Q: A phenylalanine stands out from one helix of the site, on a protein annotated as the retrovirus-related Pol polyprotein from transposon TNT 1-94 of Triticinae, possibly just one domain. The binder is a nanobody, numbered sequentially along its chain.

Target: MALRSKLDDIKKLDSSAITYFNKIKVLADTLTSIGRPLSDEEFASYVIKGLDAEYDNLAEAVHNAKPPLPPHELFSRLLFTEQRIEA

Starting nanobody: QVQLQESGGGLVQAGSSLRLACAATGSVSNIVIMGWYRQAPGKQRGMVAIISSGGNTRYADSVKGRFTISRDNAKNTVYLQMNSLKPEDTATYYCHAVLERRVGGVSLFFSYWGQGTQVTVSS

Computed backbone of the complex, before any changes:
Amino acid sequence: MALRSKLDDIKKLDSSAITYFNKIKVLADTLTSIGRPLSDEEFASYVIKGLDAEYDNLAEAVHNAKPPLPPHELFSRLLFTEQRIEA
Amino acid sequence: QVQLQESGGGLVQAGSSLRLACAATGSVSNIVIMGWYRQAPGKQRGMVAIISSGGNTRYADSVKGRFTISRDNAKNTVYLQMNSLKPEDTATYYCHAVLERRVGGVSLFFSYWGQGTQVTVSS
Repeated sequence: MALRSKLDDIKKLDSSAITYFNKIKVLADTLTSIGRPLSDEEFASYVIKGLDAEYDNLAEAVHNAKPPLPPHELFSRLLFTEQRIEA
Repeated sequence: QVQLQESGGGLVQAGSSLRLACAATGSVSNIVIMGWYRQAPGKQRGMVAIISSGGNTRYADSVKGRFTISRDNAKNTVYLQMNSLKPEDTATYYCHAVLERRVGGVSLFFSYWGQGTQVTVSS
């Protein structure tokens, strides 16, 4: 099973931040269950990779975050950005 | 499970203030975001204000400077102070919460909505 390949294929597109983030979370937690957990940096990279150009400012902020954003904070920023874009 | 109960709505004249409250009850650990959305007849539901557990806020442009969101994490309650109300603010206001919950060994995010409270602003 190529879980990382599946992670690369997930795109947000028209889905909600919650739906999108949860799809990635399910695969990330599956990796943890087989002893191959993603770091926060790796998890964030997958989340950012599936976003389109409207999210480029978020992607830059996440890339520059030190330390890497934990999933809880990353989700909050994704939702805040989604709400700004939909306005 | 999780229940959100709004209060504080009503009929007021333009220029007045109202304070909405929403209490989250039930299995309410790890509330990541709370917020207020509104929907007028014939319109889509839109964000009014949201607040993270860390206190970061975002407001719709139409309410900036007039509305203030705050939360009391100990009471799992979010508030919306609405000042200088305008007829355009007339809508049903819905409380929203996003919780992180463990389901089958997976930690996922879930959205919960209140039943809504009516705010009517007459000119």

What kind of evidence is there?

A: Structures and outcomes alike come from computer prediction, with nothing measured. Each mutant is built on the current lead and compared with it.

Q: Binder I33 rests on target S76, L79 and F80, that phenylalanine. Binder F109 contacts F21 and F75, and its backbone hydrogen-bonds to N22. Which way does I33F+F109Y move binding?

A: Sharply downward, in the prediction. No reliable pose emerges, and this mutant cannot separate the two mutations.

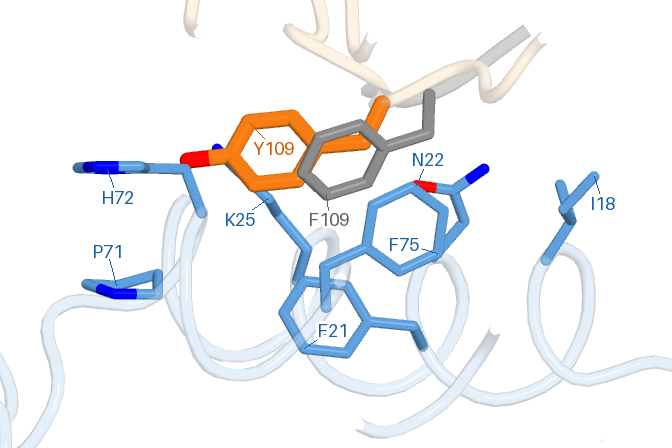
F109Y near target F21, N22 and F75, with the old side chain gray, the new one orange and target residues blue. These views use one predicted model apiece and draw its polar contacts as dashes; some don't hold up in repeat predictions, and the text doesn't count them.

Q: Is F109Y alone, against the same target rings, bad news?

A: No, it is predicted good news and becomes the current lead. Tyrosine keeps the same contacts, so they don't explain the gain. The earlier loss probably comes from bulk at binder position 33.

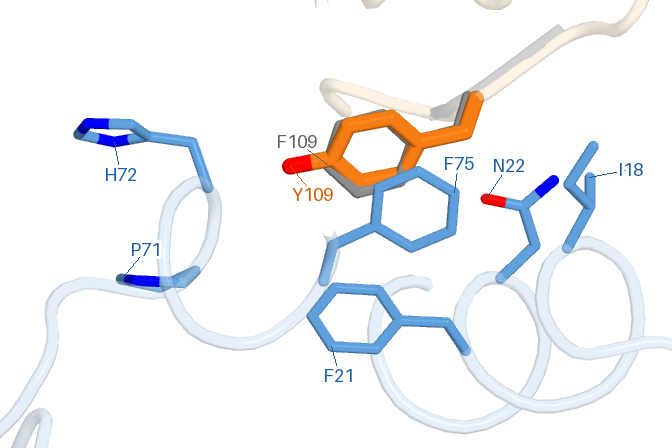
F109Y with target F21, N22 and F75.

Q: Binder S52, in CDR2, touches target F80. Does S52M raise binding?

A: It doesn't; predicted binding falls steeply, with no dependable pose. A long side chain may not fit beside F80 in this arrangement.

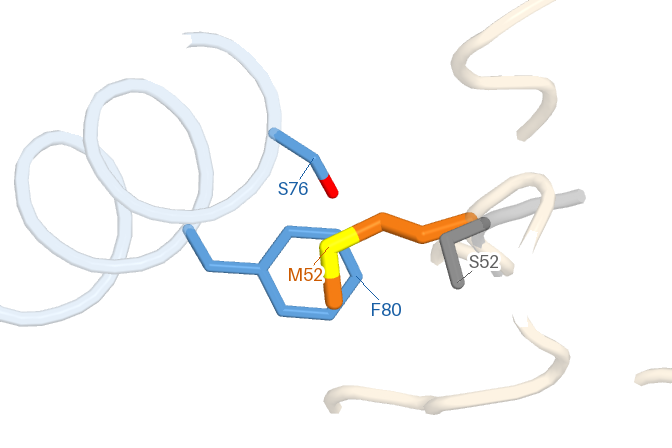
S52M laid onto the earlier pose, with target S76 and F80.

Q: Binder L108, in CDR3, lies against target N22. What direction does L108N take?

A: Modelled binding deteriorates greatly, and the pose becomes uncertain. Leucine's nonpolar shape probably suits this helix face better than an amide does.

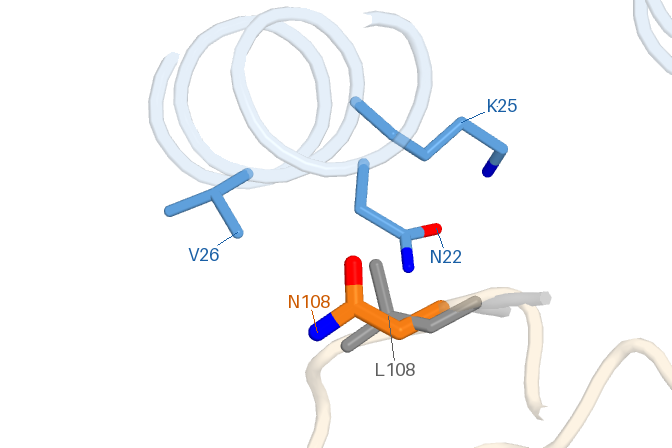
L108N with target N22, K25 and V26.

Q: Binder S107 now only grazes target K25. Is S107D bad news?

A: No, predicted binding improves, and the mutation is kept. D107 forms a backbone hydrogen bond to K25, though binder M47 loses target Q83. Negative charge near the lysine may help, but no salt bridge appears.

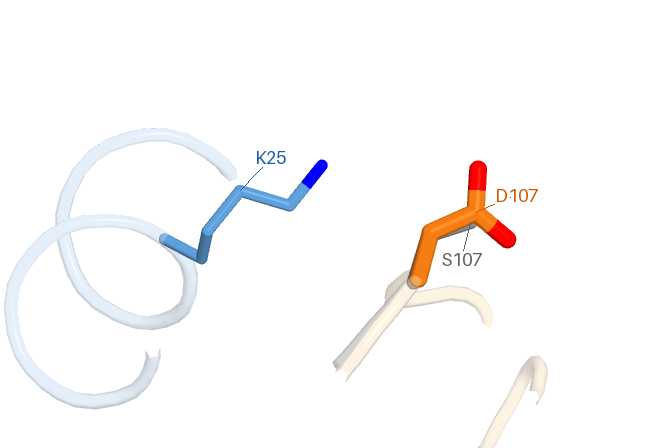
S107D beside target K25.

Q: Binder S111 brushes target I18. Does S111Y strengthen binding?

A: It doesn't; computed binding is far weaker, without a credible pose. There may be little room beside I18.

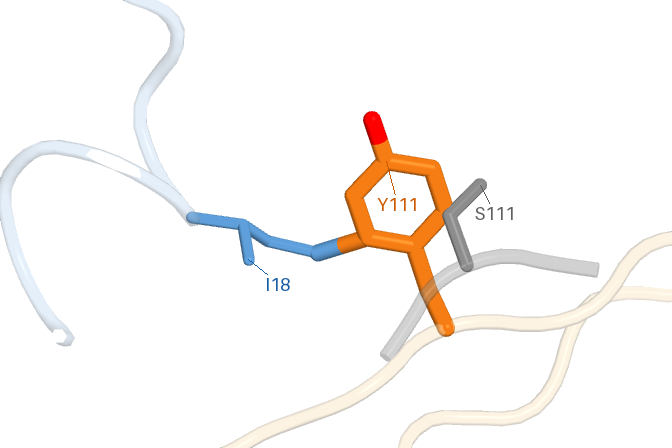
S111Y beside target I18.

Q: Binder I33, in CDR1, currently contacts target L79 and F80. Which way does I33V go?

A: Upward, by prediction, making a new lead. Valine holds both contacts with one carbon fewer, suggesting a tight spot that suits a small hydrophobic group.

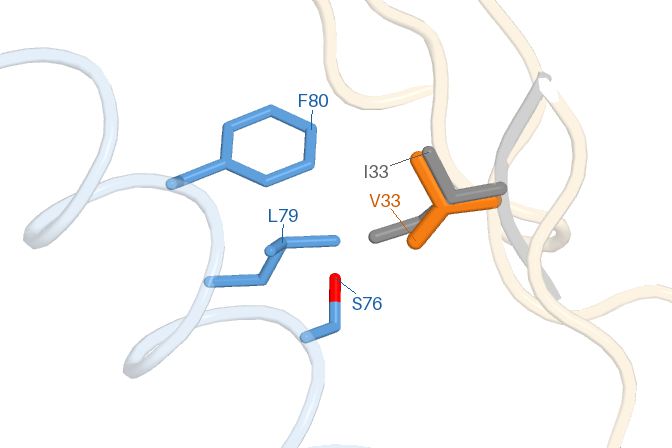
I33V with target S76, L79 and F80.

Q: Binder D107 now skims target K25, while Y109 meets F21, F75 and N22. Is reverting both, D107S+Y109F, bad news?

A: Yes, predicted binding is weaker. S107 makes a backbone hydrogen bond to target D29 and F109 adds H72, but binder Y37 loses its hydrogen bond to Q83. The drop agrees with the earlier separate gains, so D107 and Y109 stay.

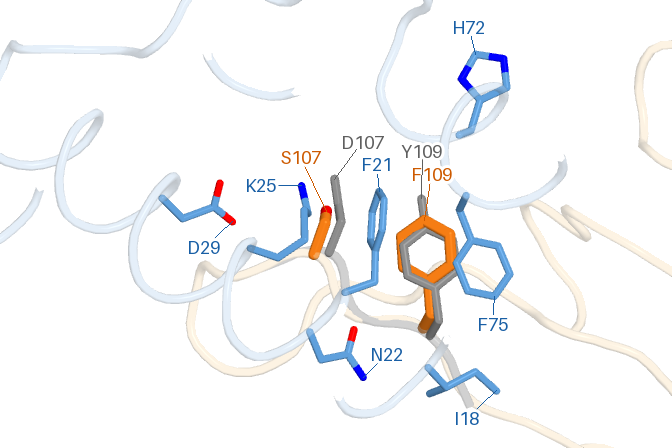
D107S+Y109F with target F21, K25, D29, H72 and F75.

Q: Binder S52 touches target F80, and binder V106 lies on K25 and D29. Does S52I+V106H raise binding?

A: It doesn't; modelled binding is about flat, and the lead stands. The pose shifts, putting I52 on target E73 and S76, and H106 on V26. Binder M47 takes over L79 and F80 from V33, V32 gains H72, and Y37 loses its bond to Q83. Gains and losses may cancel.

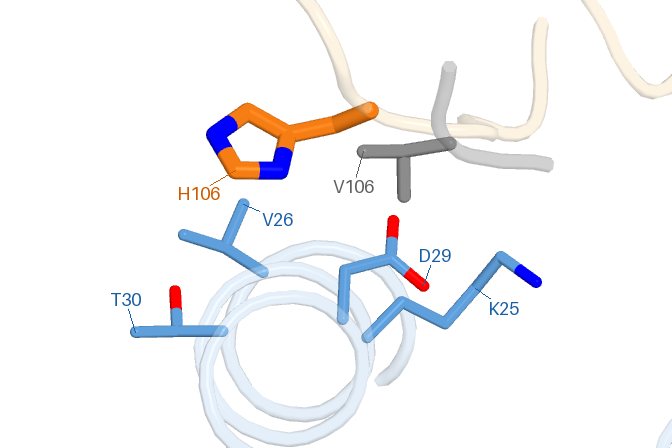
V106H with target K25, V26 and D29.

Q: Binder R101 has no consistent contact, and V106 still lies on target K25 and D29. What direction does R101Q+V106G take?

A: Predicted binding improves, and both are carried forward. Q101 makes no lasting contact either, and G106 hardly reaches D29. However, binder D107 makes backbone hydrogen bonds to K25 and D29, and L108 gains K25, while Y37 loses its bond to Q83. Glycine may let the loop settle closer, though neither mutation is isolated.

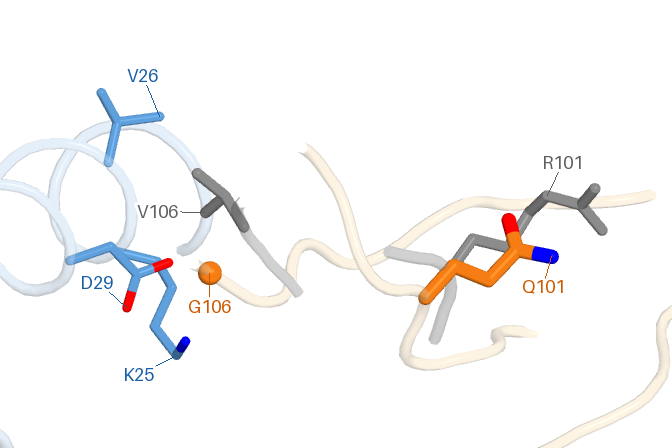
R101Q+V106G with target K25, V26 and D29.

Q: Given those backbone bonds from binder D107 to target K25 and D29, is D107E bad news?

A: Neither good nor bad in the prediction, so D107 remains. Glutamate keeps both bonds and adds a salt bridge to K25, but also nears the negative D29. Repulsion plausibly offsets attraction.

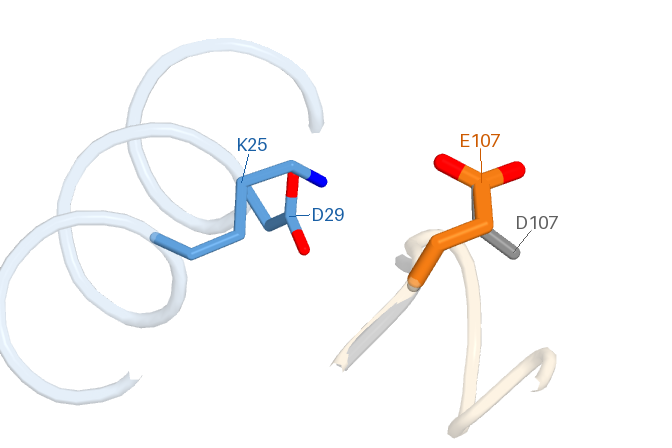
D107E with target K25 and D29.

Q: Binder L108 now covers target N22, K25 and V26. Does L108D raise binding?

A: It doesn't; expected binding plunges, and no convincing pose remains. Despite the nearby lysine, burying a charge against V26 is probably costly.

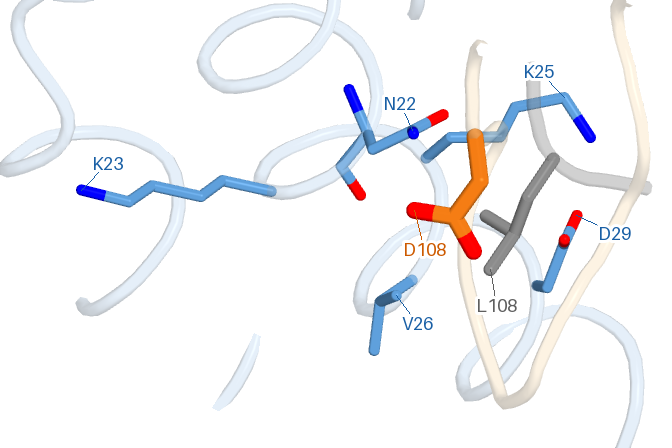
L108D laid onto the earlier pose, with target N22, K25 and V26.

Q: Binder V32 contacts target H72, and S111 just reaches I18. Which way does V32L+S111V go?

A: Far downward, as modelled. L32 adds F75 and V111 settles on I18. Binder Y109 gains K25, V33 loses S76, and Y37 swaps packing for a hydrogen bond at Q83. These contacts don't explain the loss, though either larger side chain might crowd the interface.

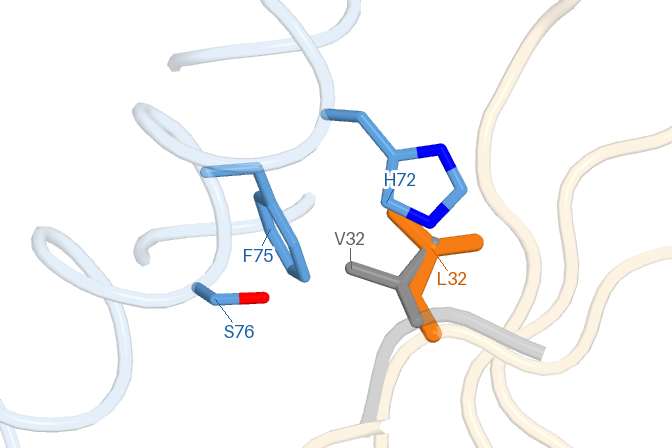
V32L with target H72, F75 and S76.

Q: Is L108W, replacing the leucine on target N22, K25 and V26, bad news?

A: Yes, very bad news for predicted binding. Tryptophan keeps N22 and V26 but loses K25, and binder D107 loses its backbone bond to D29. The large ring may lift the loop.

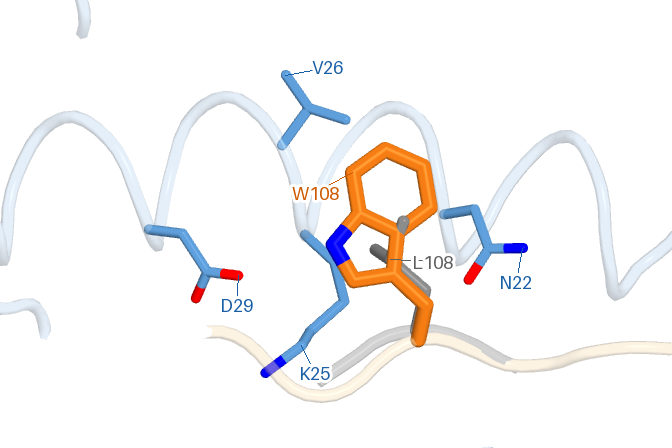
L108W with target N22, K25, V26 and D29.

Q: Binder G106 skims target D29, near L108 on N22, K25 and V26. Does G106A+L108F raise binding?

A: It doesn't; computed binding drops heavily. A106 contacts D29 and F108 keeps leucine's partners, while target S76 passes from binder V33 to V32. D107 again loses its bond to D29, suggesting that bulk at either position displaces the loop.

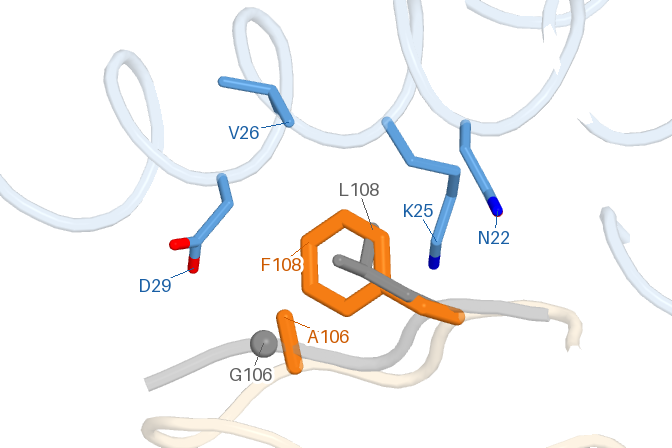
G106A+L108F with target N22, K25, V26 and D29.

Q: Binder I51 grazes target F80. Binder Y109 sits among F21, H72 and F75, hydrogen-bonding to N22 and to the backbone of H72. What direction does I51L+Y109S take?

A: Predicted binding deteriorates severely, leaving no trustworthy pose. Losing the ring from that aromatic cluster is the likelier cause, though I51L may contribute.

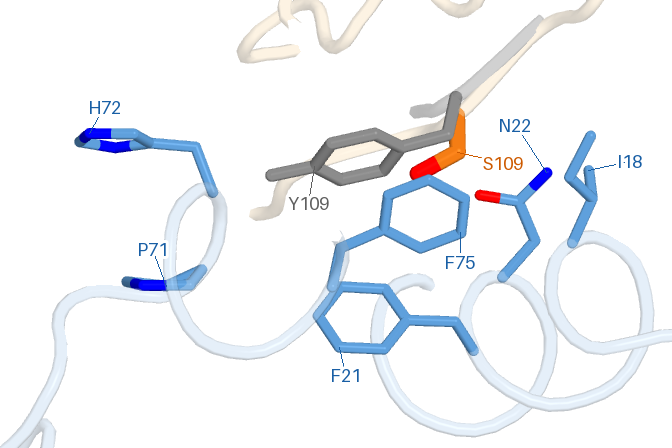
Y109S laid onto the earlier pose, with target F21, N22, H72 and F75.

Q: Binder N30 has no stable contact. Binder R58 lies on target F80 and R84, close to the latter's positive charge. Is N30R+R58L bad news?

A: No, it is predicted good news, and both are kept. R30 rests on target H72 and hydrogen-bonds to it, while L58 covers F80, Q83 and R84. The new bond, relief of repulsion, or both may be responsible.

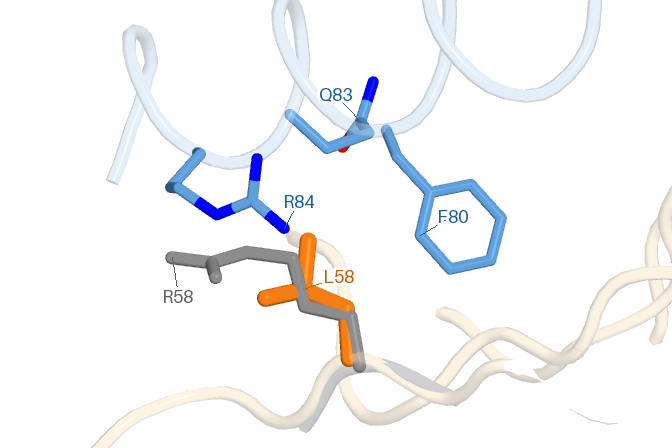
R58L with target F80, Q83 and R84.

Q: Which design is best overall?

A: That one, carrying N30R+I33V+R58L+R101Q+V106G+S107D+F109Y. It is predicted to bind far better than the starting nanobody, with a confidently modelled interface.

Final nanobody: QVQLQESGGGLVQAGSSLRLACAATGSVSRIVVMGWYRQAPGKQRGMVAIISSGGNTLYADSVKGRFTISRDNAKNTVYLQMNSLKPEDTATYYCHAVLEQRVGGGDLYFSYWGQGTQVTVSS

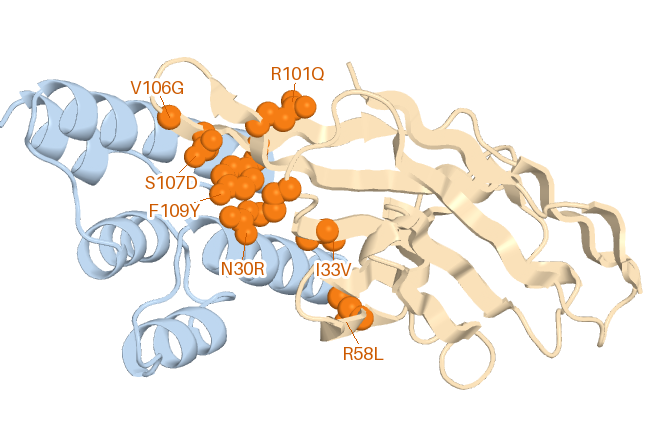
The final complex, with the target pale blue, the binder pale orange and side chains that differ from the start as orange spheres.

Q: What does this target want from a binder?

A: The predictions favor closely fitting side chains on two patches. Around target L79, F80, Q83 and R84, they favor small binder residues at 33 and 52, nonpolar I50 and L58, and framework Y37 and M47 against Q83.

On the other patch, they favor binder Y109 among target F21, H72 and F75, flanked by V32, V98 and R30. They also favor leucine at 108 on target N22, K25 and V26, with glycine at 106 and an acidic residue at 107 whose backbone bonds to K25 and D29. Support for R30, L58 and G106 comes only from paired mutations.

They disfavor polar or aromatic replacements for L108, losing the ring at 109, extra bulk at 33 or 111, methionine at 52, and possibly positive charge facing target R84.